Editing a nanobody against the molybdopterin synthase sulfur carrier subunit

The surface covered by this nanobody is a short helix and its flanking segments on the sulfur carrier subunit of bacterial molybdopterin synthase. It mixes acidic and hydrophobic side chains with loop backbone that is available for hydrogen bonding.

Target sequence: MKIYVKYFASIRDIMGTECANLDIEESISVDELWQGLIVGKETPQKVLVAVNYEYVNMNYKLKEGDEVAFFPPVTGG

Starting nanobody: QVQLVESGGGVVQPGRSLRLSCAASGFTFSSYAMGWYRQAPGKQRELVASISSRGHLINYADSVKGRFTISRDNSKNTMYLQMNSLKPEDTAVYYCATNIPDYELDRYRAHWGQGTQVTVSS

Computed backbone of the complex, before any changes:
């Protein structure tokens, strides 16, 4: 399944890029996704996550074509 | 205490293979993603490969795709890197890494092994 990841604000700086396009064989939670993406990086105390422009919790199970956005914990919204 | 110990490095000729191991302890290995980084002399440390806690998300640096294979055995608390078709450009110290939550400070903290040297030369 195809997953599209975007990083915003300070998350972009930590990750060193604005986005990532992923092809995964099975559905995973946002938590498993995030943990896999941050290996070797120091991250903020928490992150906000949106899928398809709606905030979700870390237990959300990803679906084909989901756009996943990570934001720093200081609200922009 | 989180401990990561790499092994399996060495000196080999171009075109040969090595298998690195990362033995992990002090945390619930099966709950966290793991990765291999490498650092050549005079260069920045770079991600080589990463693998999610259940192995469903795997990433490789473009320079190693098709030659290296990351895997994990959660029953043995061990991550592996099979390195085939080695090139002189792969010469580096290889580090295993993970990120563990610090629930008191509400953050993920990176943990690193001491590294194992891989040298590819004629």
């Amino acid at each position: 399944m195809k997953i599209y990841v975007k990083y915003f604000a300070s998350i972009r700086d930590i990750m060193g890029t604005e986005c990532a396009n992923l092809d995964i064989e099975e559905s995973i939670s946002v938590d498993e996704l995030w943990q896999g993406l941050i290996v070797g990086k120091e991250t903020p105390q928490k992150v906000l996550v949106a899928v398809n422009y709606e905030y979700v919790n870390m237990n959300y199970k990803l679906k084909e074509g989901d756009e996943v956005a990570f934001f720093p914990p200081v609200t922009g919204g | 205490q989180v401990q990561l110990v790499e092994s399996g490095g060495g000196v080999v000729q171009p075109g040969r293979s090595l298998r690195l191991s990362c033995a992990a302890s002090g945390f619930t290995f099966s709950s966290y993603a793991m990765g291999w980084y490498r650092q050549a002399p005079g260069k920045q440390r770079e991600l080589v490969a990463s693998i999610s806690s259940r192995g469903h998300l795997i990433n490789y640096a473009d320079s190693v795709k098709g030659r290296f294979t990351i895997s994990r055995d959660n029953s043995k608390n061990t991550m592996y890197l099979q390195m085939n078709s080695l090139k002189p450009e792969d010469t580096a110290v290889y580090y295993c890494a993970t990120n563990i939550p610090d629930y008191e400070l509400d953050r993920y903290r990176a943990h690193w092994g001491q590294g194992t040297q891989v040298t590819v030369s004629s």

All structures and outcomes here are computed, and none has been tested in the laboratory. Residues are numbered sequentially along each chain, without an antibody numbering scheme.

At the start, the binder's CDR2 loop lies against target Glu32 and Leu33, while its CDR3 loop and framework residues Tyr37 and Trp112 gather around target Ile38 to Lys41. Each round edits the working design, meaning the best binder so far.

1. What does Gly35Leu do in CDR1, where the glycine only grazes target Val39? Result: The edit is predicted to be severely damaging and is dropped. The variant cannot be placed reliably on the target, so its contacts are unknown. A plausible reason is that leucine needs more room than this site offers.

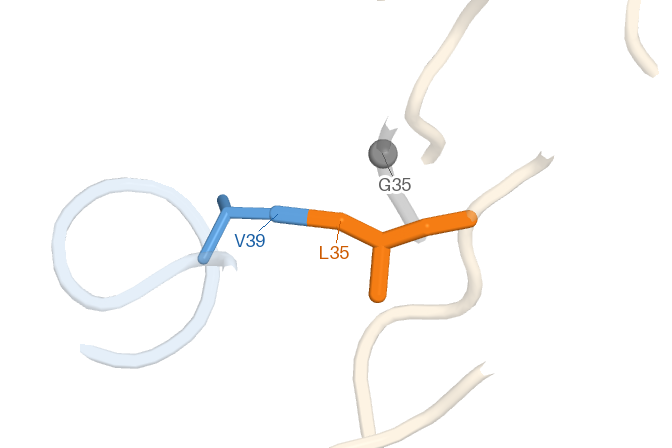
Gly35Leu beside target Val39, with the old residue in gray, the new side chain in orange and target residues in blue, as in all close-ups. Dashes in these pictures mark polar contacts in a single prediction; a bond that most other predictions lack is treated as absent in the text.

2. How does Leu57Tyr fare in CDR2, where the leucine rests against target Ile24 and Leu33? Result: The variant outperforms the starting nanobody in silico and becomes the working design. Tyrosine keeps both contacts and also reaches target Leu22, Gly36 and Leu37. Its broad ring probably covers more of the hydrophobic patch between strand and helix.

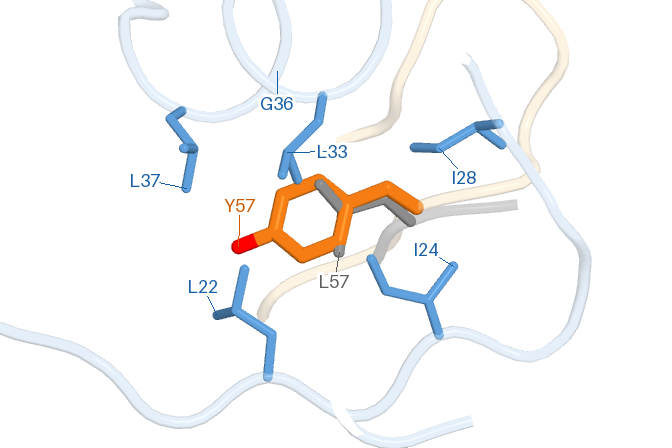
Leu57Tyr among target Leu22, Ile24, Leu33, Gly36 and Leu37.

3. Binder Ala33 in CDR1 touches target Gln35. What follows from Ala33Asp? Result: It is predicted to destabilize the complex greatly, so alanine stays. Aspartate still meets Gln35, but binder Ser52 loses its hydrogen bond to target Glu32, and binder Ser50 leaves target Val39. New contacts with target Ile28 and Lys41 do not compensate. Extra bulk and negative charge near an acidic helix may shift the binder.

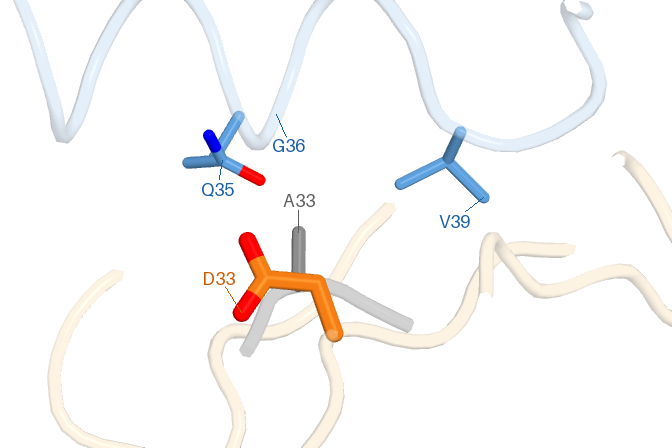
Ala33Asp with target Gln35, Gly36 and Val39.

4. What happens with His56Leu in CDR2, where the histidine hydrogen-bonds to target Glu26 and lies against it and Ile28? Result: The edit is predicted to be tolerated, without clear benefit, and histidine is retained. Leucine touches both residues but cannot make the hydrogen bond, which suggests that this bond adds little at this stage.

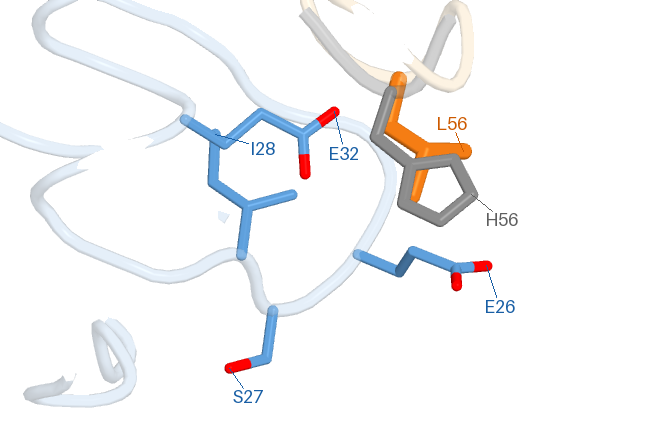
His56Leu near target Glu26, Ser27, Ile28 and Glu32.

5. What do Pro101Leu and Tyr108His do together in CDR3? The proline skims target Gln45, while the tyrosine contacts target Gln35, Ile38 and Gln45 and shares a backbone hydrogen bond with Thr43. Result: The pair underperforms in silico by a wide margin and is discarded. Leu101 settles against Gln45, but His108 loses Gln35 and binder Tyr103 loses Gln45. The smaller ring or the loss of proline's rigidity could be responsible.

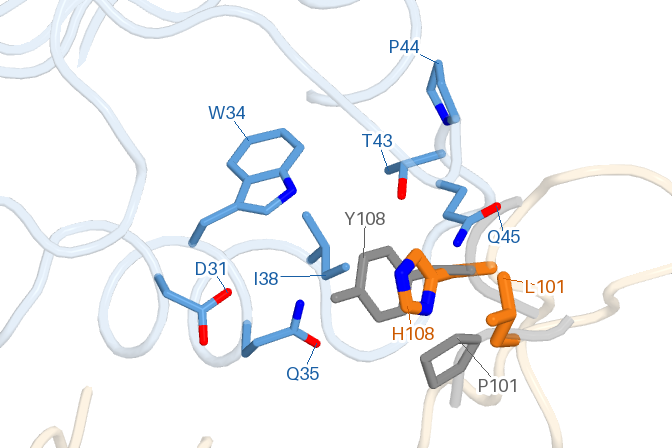
Tyr108His and Pro101Leu with target residues including Gln35, Ile38, Thr43 and Gln45.

6. What is the effect of Ser31Asp in CDR1, where the serine makes only glancing contact with target Gln35? Result: It is predicted to be neutral, and the working design stands. Aspartate is just as peripheral, which probably explains the indifference. Elsewhere, binder His56 gains a hydrogen bond to the backbone of target Ser27, and binder Arg109 loses touch with target Glu42.

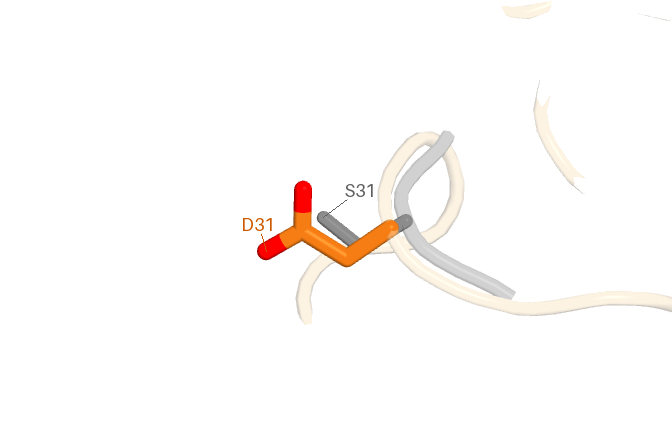
Ser31Asp, with no target residue near enough to draw.

7. How does the binder respond to Ala33Leu with Gly55Ala? The alanine sits against target Gln35, and the CDR2 glycine brushes target Glu32. Result: The combination is predicted to be highly damaging and is set aside. No dependable binding arrangement emerges. Leucine may crowd the helix, or alanine may strain a turn that needs glycine, but neither edit is tested alone.

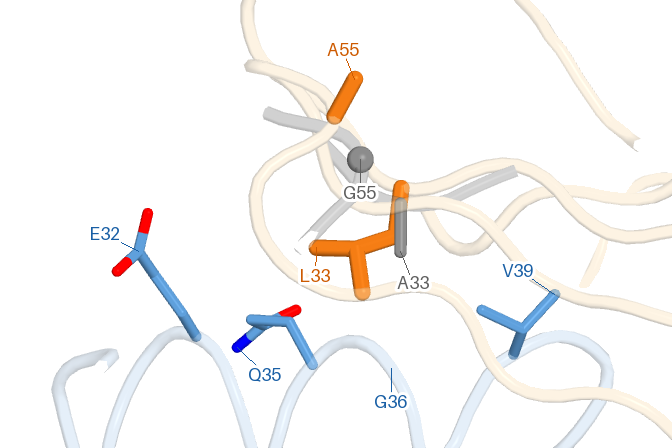
Ala33Leu and Gly55Ala with target Glu32, Gln35, Gly36 and Val39.

8. What comes of pairing Arg54Lys with Tyr108Trp? The CDR2 arginine makes a salt bridge and a backbone hydrogen bond with target Glu32 but lies near the positive charge of target Lys61. The tyrosine meets target Gln35, Ile38, Thr43 and Gln45. Result: The pair is predicted to be advantageous, and both edits enter the working design. Trp108 keeps the tyrosine's contacts and adds a hydrogen bond to the Gln45 backbone. Lys54 keeps the backbone bond while shedding both the salt bridge and the close approach to Lys61. Binder His56 also gains hydrogen bonds to target Glu32 and the backbone of Ser27. Added bonds and reduced repulsion may both help, so neither edit can take sole credit.

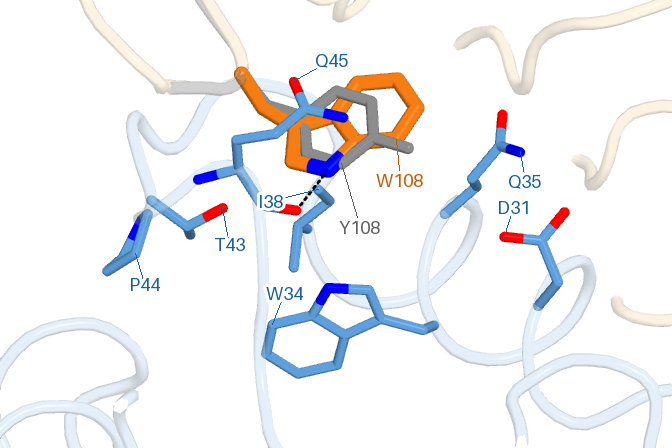
Tyr108Trp with target residues including Gln35, Ile38, Thr43 and Gln45.

9. Binder Asn99 in CDR3 touches target Val39 and hydrogen-bonds to the backbone of target Ile38, Gly40 and Lys41. What does Asn99Glu do? Result: It is predicted to destabilize the complex severely, and asparagine remains. The variant finds no convincing position on the target. Glutamate is longer and its charged side chain cannot donate hydrogen bonds, so it probably fits poorly against the backbone carbonyls at the helix end.

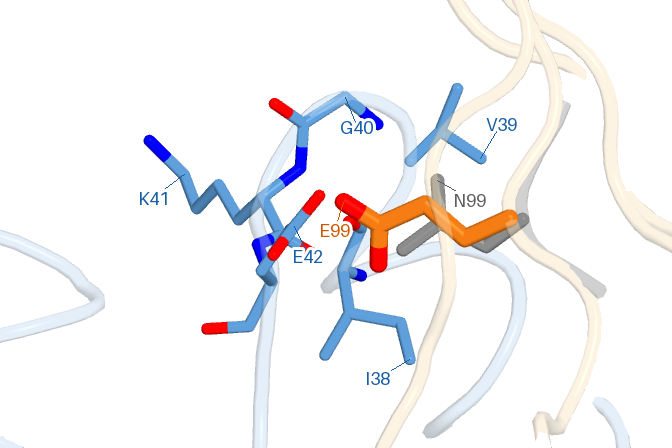
Asn99Glu laid onto the earlier design's pose, beside target Ile38 to Glu42.

10. How does Asp106Ser fare in CDR3, where the aspartate's backbone hydrogen-bonds to that of target Gln45? Result: The variant underperforms in silico and is not kept. Serine preserves that bond, but over in CDR2, binder His56 loses its hydrogen bonds to target Ser27 and Glu32. The local contacts do not explain the result, though a small shift of the whole binder might.

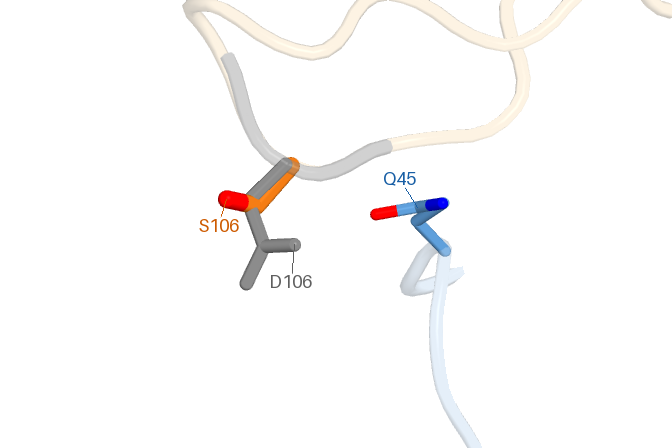
Asp106Ser next to target Gln45.

11. What about Pro101Gln with Asp106Gly, where the proline grazes target Gln45 and the aspartate bonds to it backbone to backbone? Result: Together they are predicted to be damaging, and neither is adopted. Both contacts persist, while binder His56 again loses its bonds to target Ser27 and Glu32. Removing a proline and adding a glycine may leave CDR3 too flexible.

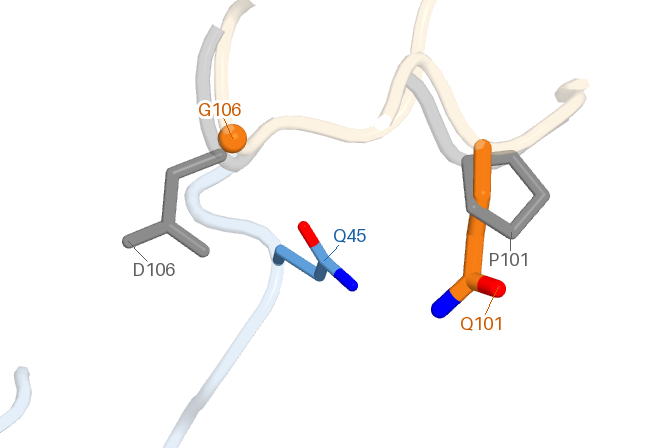
Asp106Gly and Pro101Gln around target Gln45.

12. What follows from Ser31Gln with Trp108Gln? The serine skims target Gln35, and the tryptophan lies against target Gln35, Ile38 and Gln45, with hydrogen bonds to the Thr43 and Gln45 backbone. Result: The pair is predicted to destabilize the complex and is dropped. Gln31 makes no lasting contact, and Gln108 loses Gln35, though it still hydrogen-bonds to Thr43 and Gln45. Binder Ser50 gains a bond to target Gly36, while binder His56 loses those to target Ser27 and Glu32. Loss of the large ring is the likelier cause, although it is not isolated.

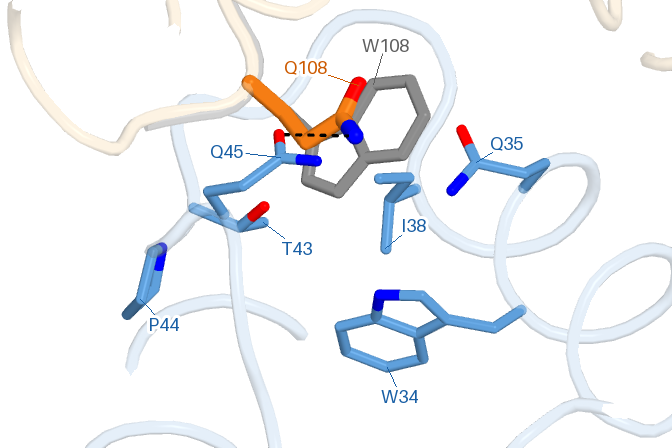
Trp108Gln with target residues including Gln35, Ile38, Thr43 and Gln45.

13. What does the reversion Tyr57Leu do, given that the tyrosine covers target Leu22, Ile24, Leu33, Gly36 and Leu37? Result: In silico it underperforms the working design, so tyrosine stays. Leucine reaches only Leu33. Binder Asn99 regains packing against target Ile38, but binder His56 loses its bonds to target Ser27 and Glu32. As in round 2, coverage of the hydrophobic patch seems to matter.

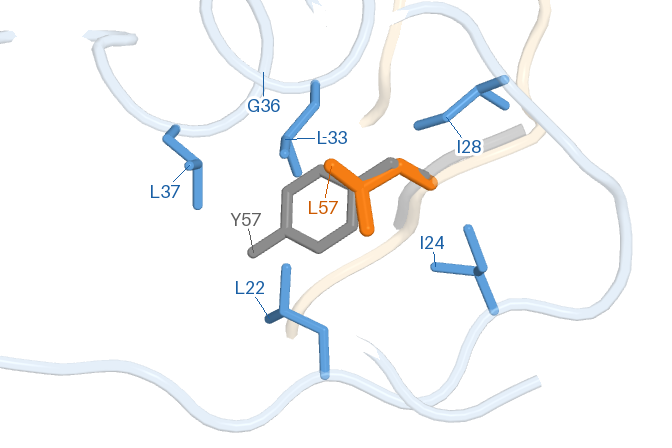
Tyr57Leu among target Leu22, Ile24, Leu33, Gly36 and Leu37.

14. Binder Arg107 in CDR3 has only faint contact with target Glu42 to Gln45. What is the effect of Arg107Ile? Result: The edit is predicted to stabilize the complex and is carried forward. Isoleucine nestles against target Glu42 and Thr43, and binder Ala110 now meets Glu42 too, although binder Asn99 loses its hydrogen bond to target Ile38. A compact, branched side chain probably sits more snugly on this loop than a long, mobile one.

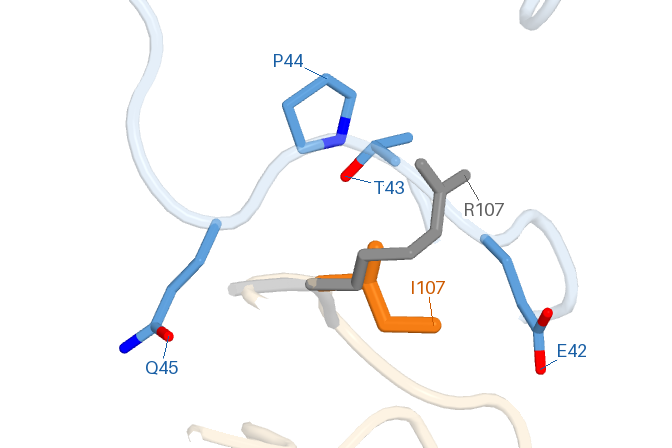
Arg107Ile along target Glu42, Thr43, Pro44 and Gln45.

15. How do His56Arg and Tyr57Leu fare together? The histidine hydrogen-bonds to target Glu26, Ser27 and Glu32 and touches Ile28, while the tyrosine spans the hydrophobic patch. Result: The pair is predicted to be damaging, leaving the working design unchanged. Arg56 trades those hydrogen bonds for a salt bridge with Glu32, and binder Lys54 loses its hold on that residue. Leu57 touches only target Ile24 and Leu33. Since Tyr57Leu underperforms alone in round 13, it may account for the loss, and arginine's own effect is unclear.

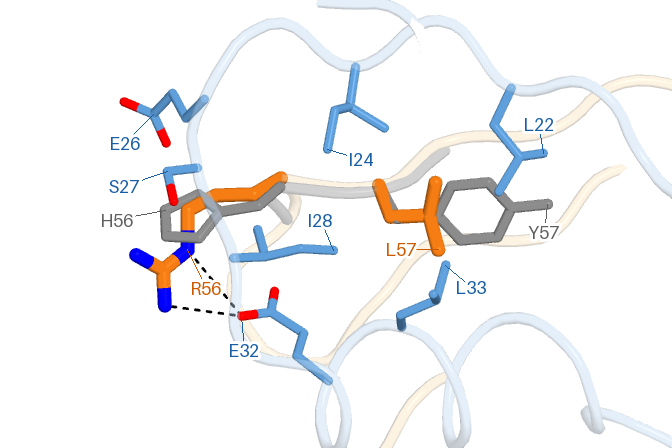
His56Arg and Tyr57Leu with target residues including Ile24, Glu26, Ile28, Glu32 and Leu33.

16. What happens when Asn99Glu joins Asp106Ser? The asparagine touches target Val39 and bonds to the backbone of target Gly40 and Lys41, and the aspartate shares a backbone bond with target Gln45. Result: The variant underperforms heavily in silico and is discarded. Its placement is too uncertain to assign contacts. This resembles round 9, suggesting that glutamate is the main cause.

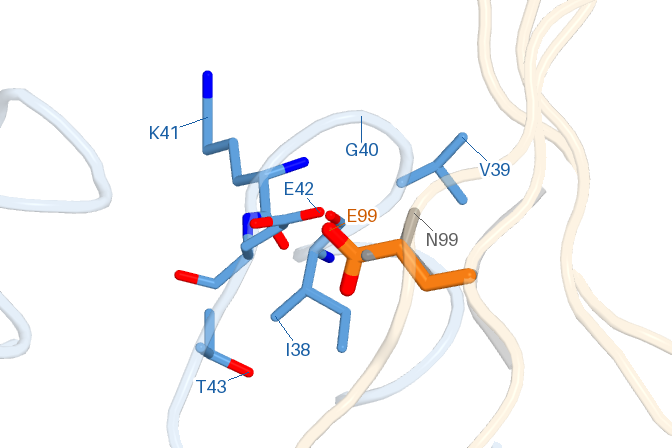
Asn99Glu superimposed on the earlier design's pose, beside target Ile38 to Thr43.

17. What does Ser31Asn do, with the serine still just brushing target Gln35? Result: The edit is predicted to be tolerated but brings no clear gain, so serine is kept. Asparagine makes the same marginal contact, probably because this position lies at the rim of the interface.

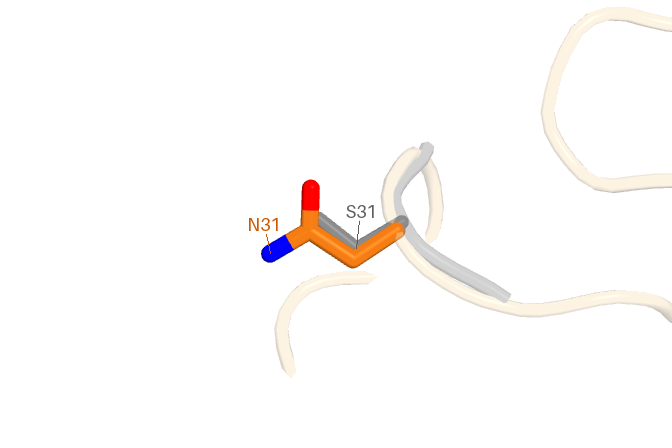
Ser31Asn, with no target residue close enough to show.

18. How does Ile100Leu fare in CDR3, where the isoleucine has no persistent contact with the target? Result: It performs about level with the working design in silico and is not adopted. Leucine also stays off the target, which likely makes this conservative swap harmless. Binder Asn99 recovers its bond to target Ile38, while binder Ser50 loses contact with target Val39.

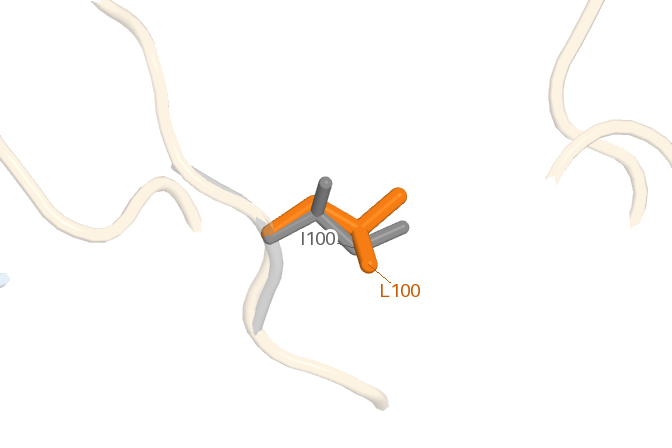
Ile100Leu, with no target residue within drawing range.

The best design overall is the working design from round 14, carrying Arg54Lys, Leu57Tyr, Arg107Ile and Tyr108Trp. It far outperforms the starting nanobody in silico, and its interface is predicted with confidence.

Final nanobody: QVQLVESGGGVVQPGRSLRLSCAASGFTFSSYAMGWYRQAPGKQRELVASISSKGHYINYADSVKGRFTISRDNSKNTMYLQMNSLKPEDTAVYYCATNIPDYELDIWRAHWGQGTQVTVSS

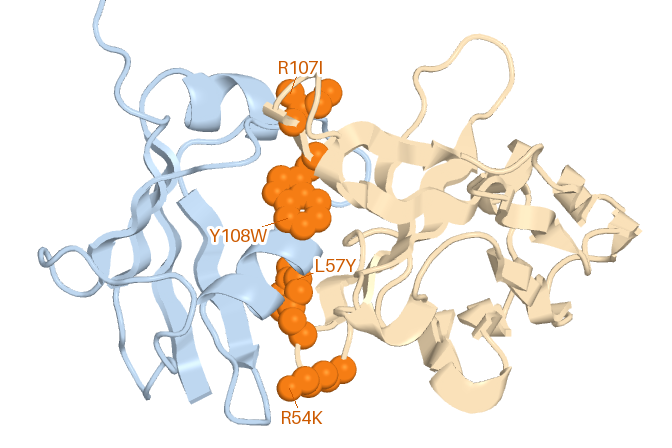
The whole final complex, with the target in pale blue, the binder in pale orange and the side chains that differ from the start as orange spheres.

Against this target, the predictions favor broad packing on both sides of the helix. At binder position 57 they prefer tyrosine to leucine, apparently because its ring spans target Leu22, Ile24, Leu33 and Leu37. At 107 they prefer isoleucine to arginine against target Glu42 and Thr43. A large aromatic residue at 108 appears to suit target Gln35, Ile38 and Gln45, though every edit there comes paired with another.

Among polar contacts, the predictions favor a short, neutral amide at binder position 99, bonding to the backbone of target Gly40 and Lys41. Binder Ser52, Lys54 and His56 surround target Glu32 with hydrogen bonds, and a salt bridge there does not seem necessary. Binder Tyr37 and Trp112 cover the stretch at target Val39 and Gly40, but no edit tests them.

The predictions argue against leucine at binder position 35, aspartate at 33 and glutamate at 99, and more tentatively against added bulk at 33 or 55. They favor keeping binder Asp106 and, less certainly, Pro101, perhaps to preserve the shape of CDR3. Binder positions 31 and 100 accept the single edits tried, with no predicted gain in binding.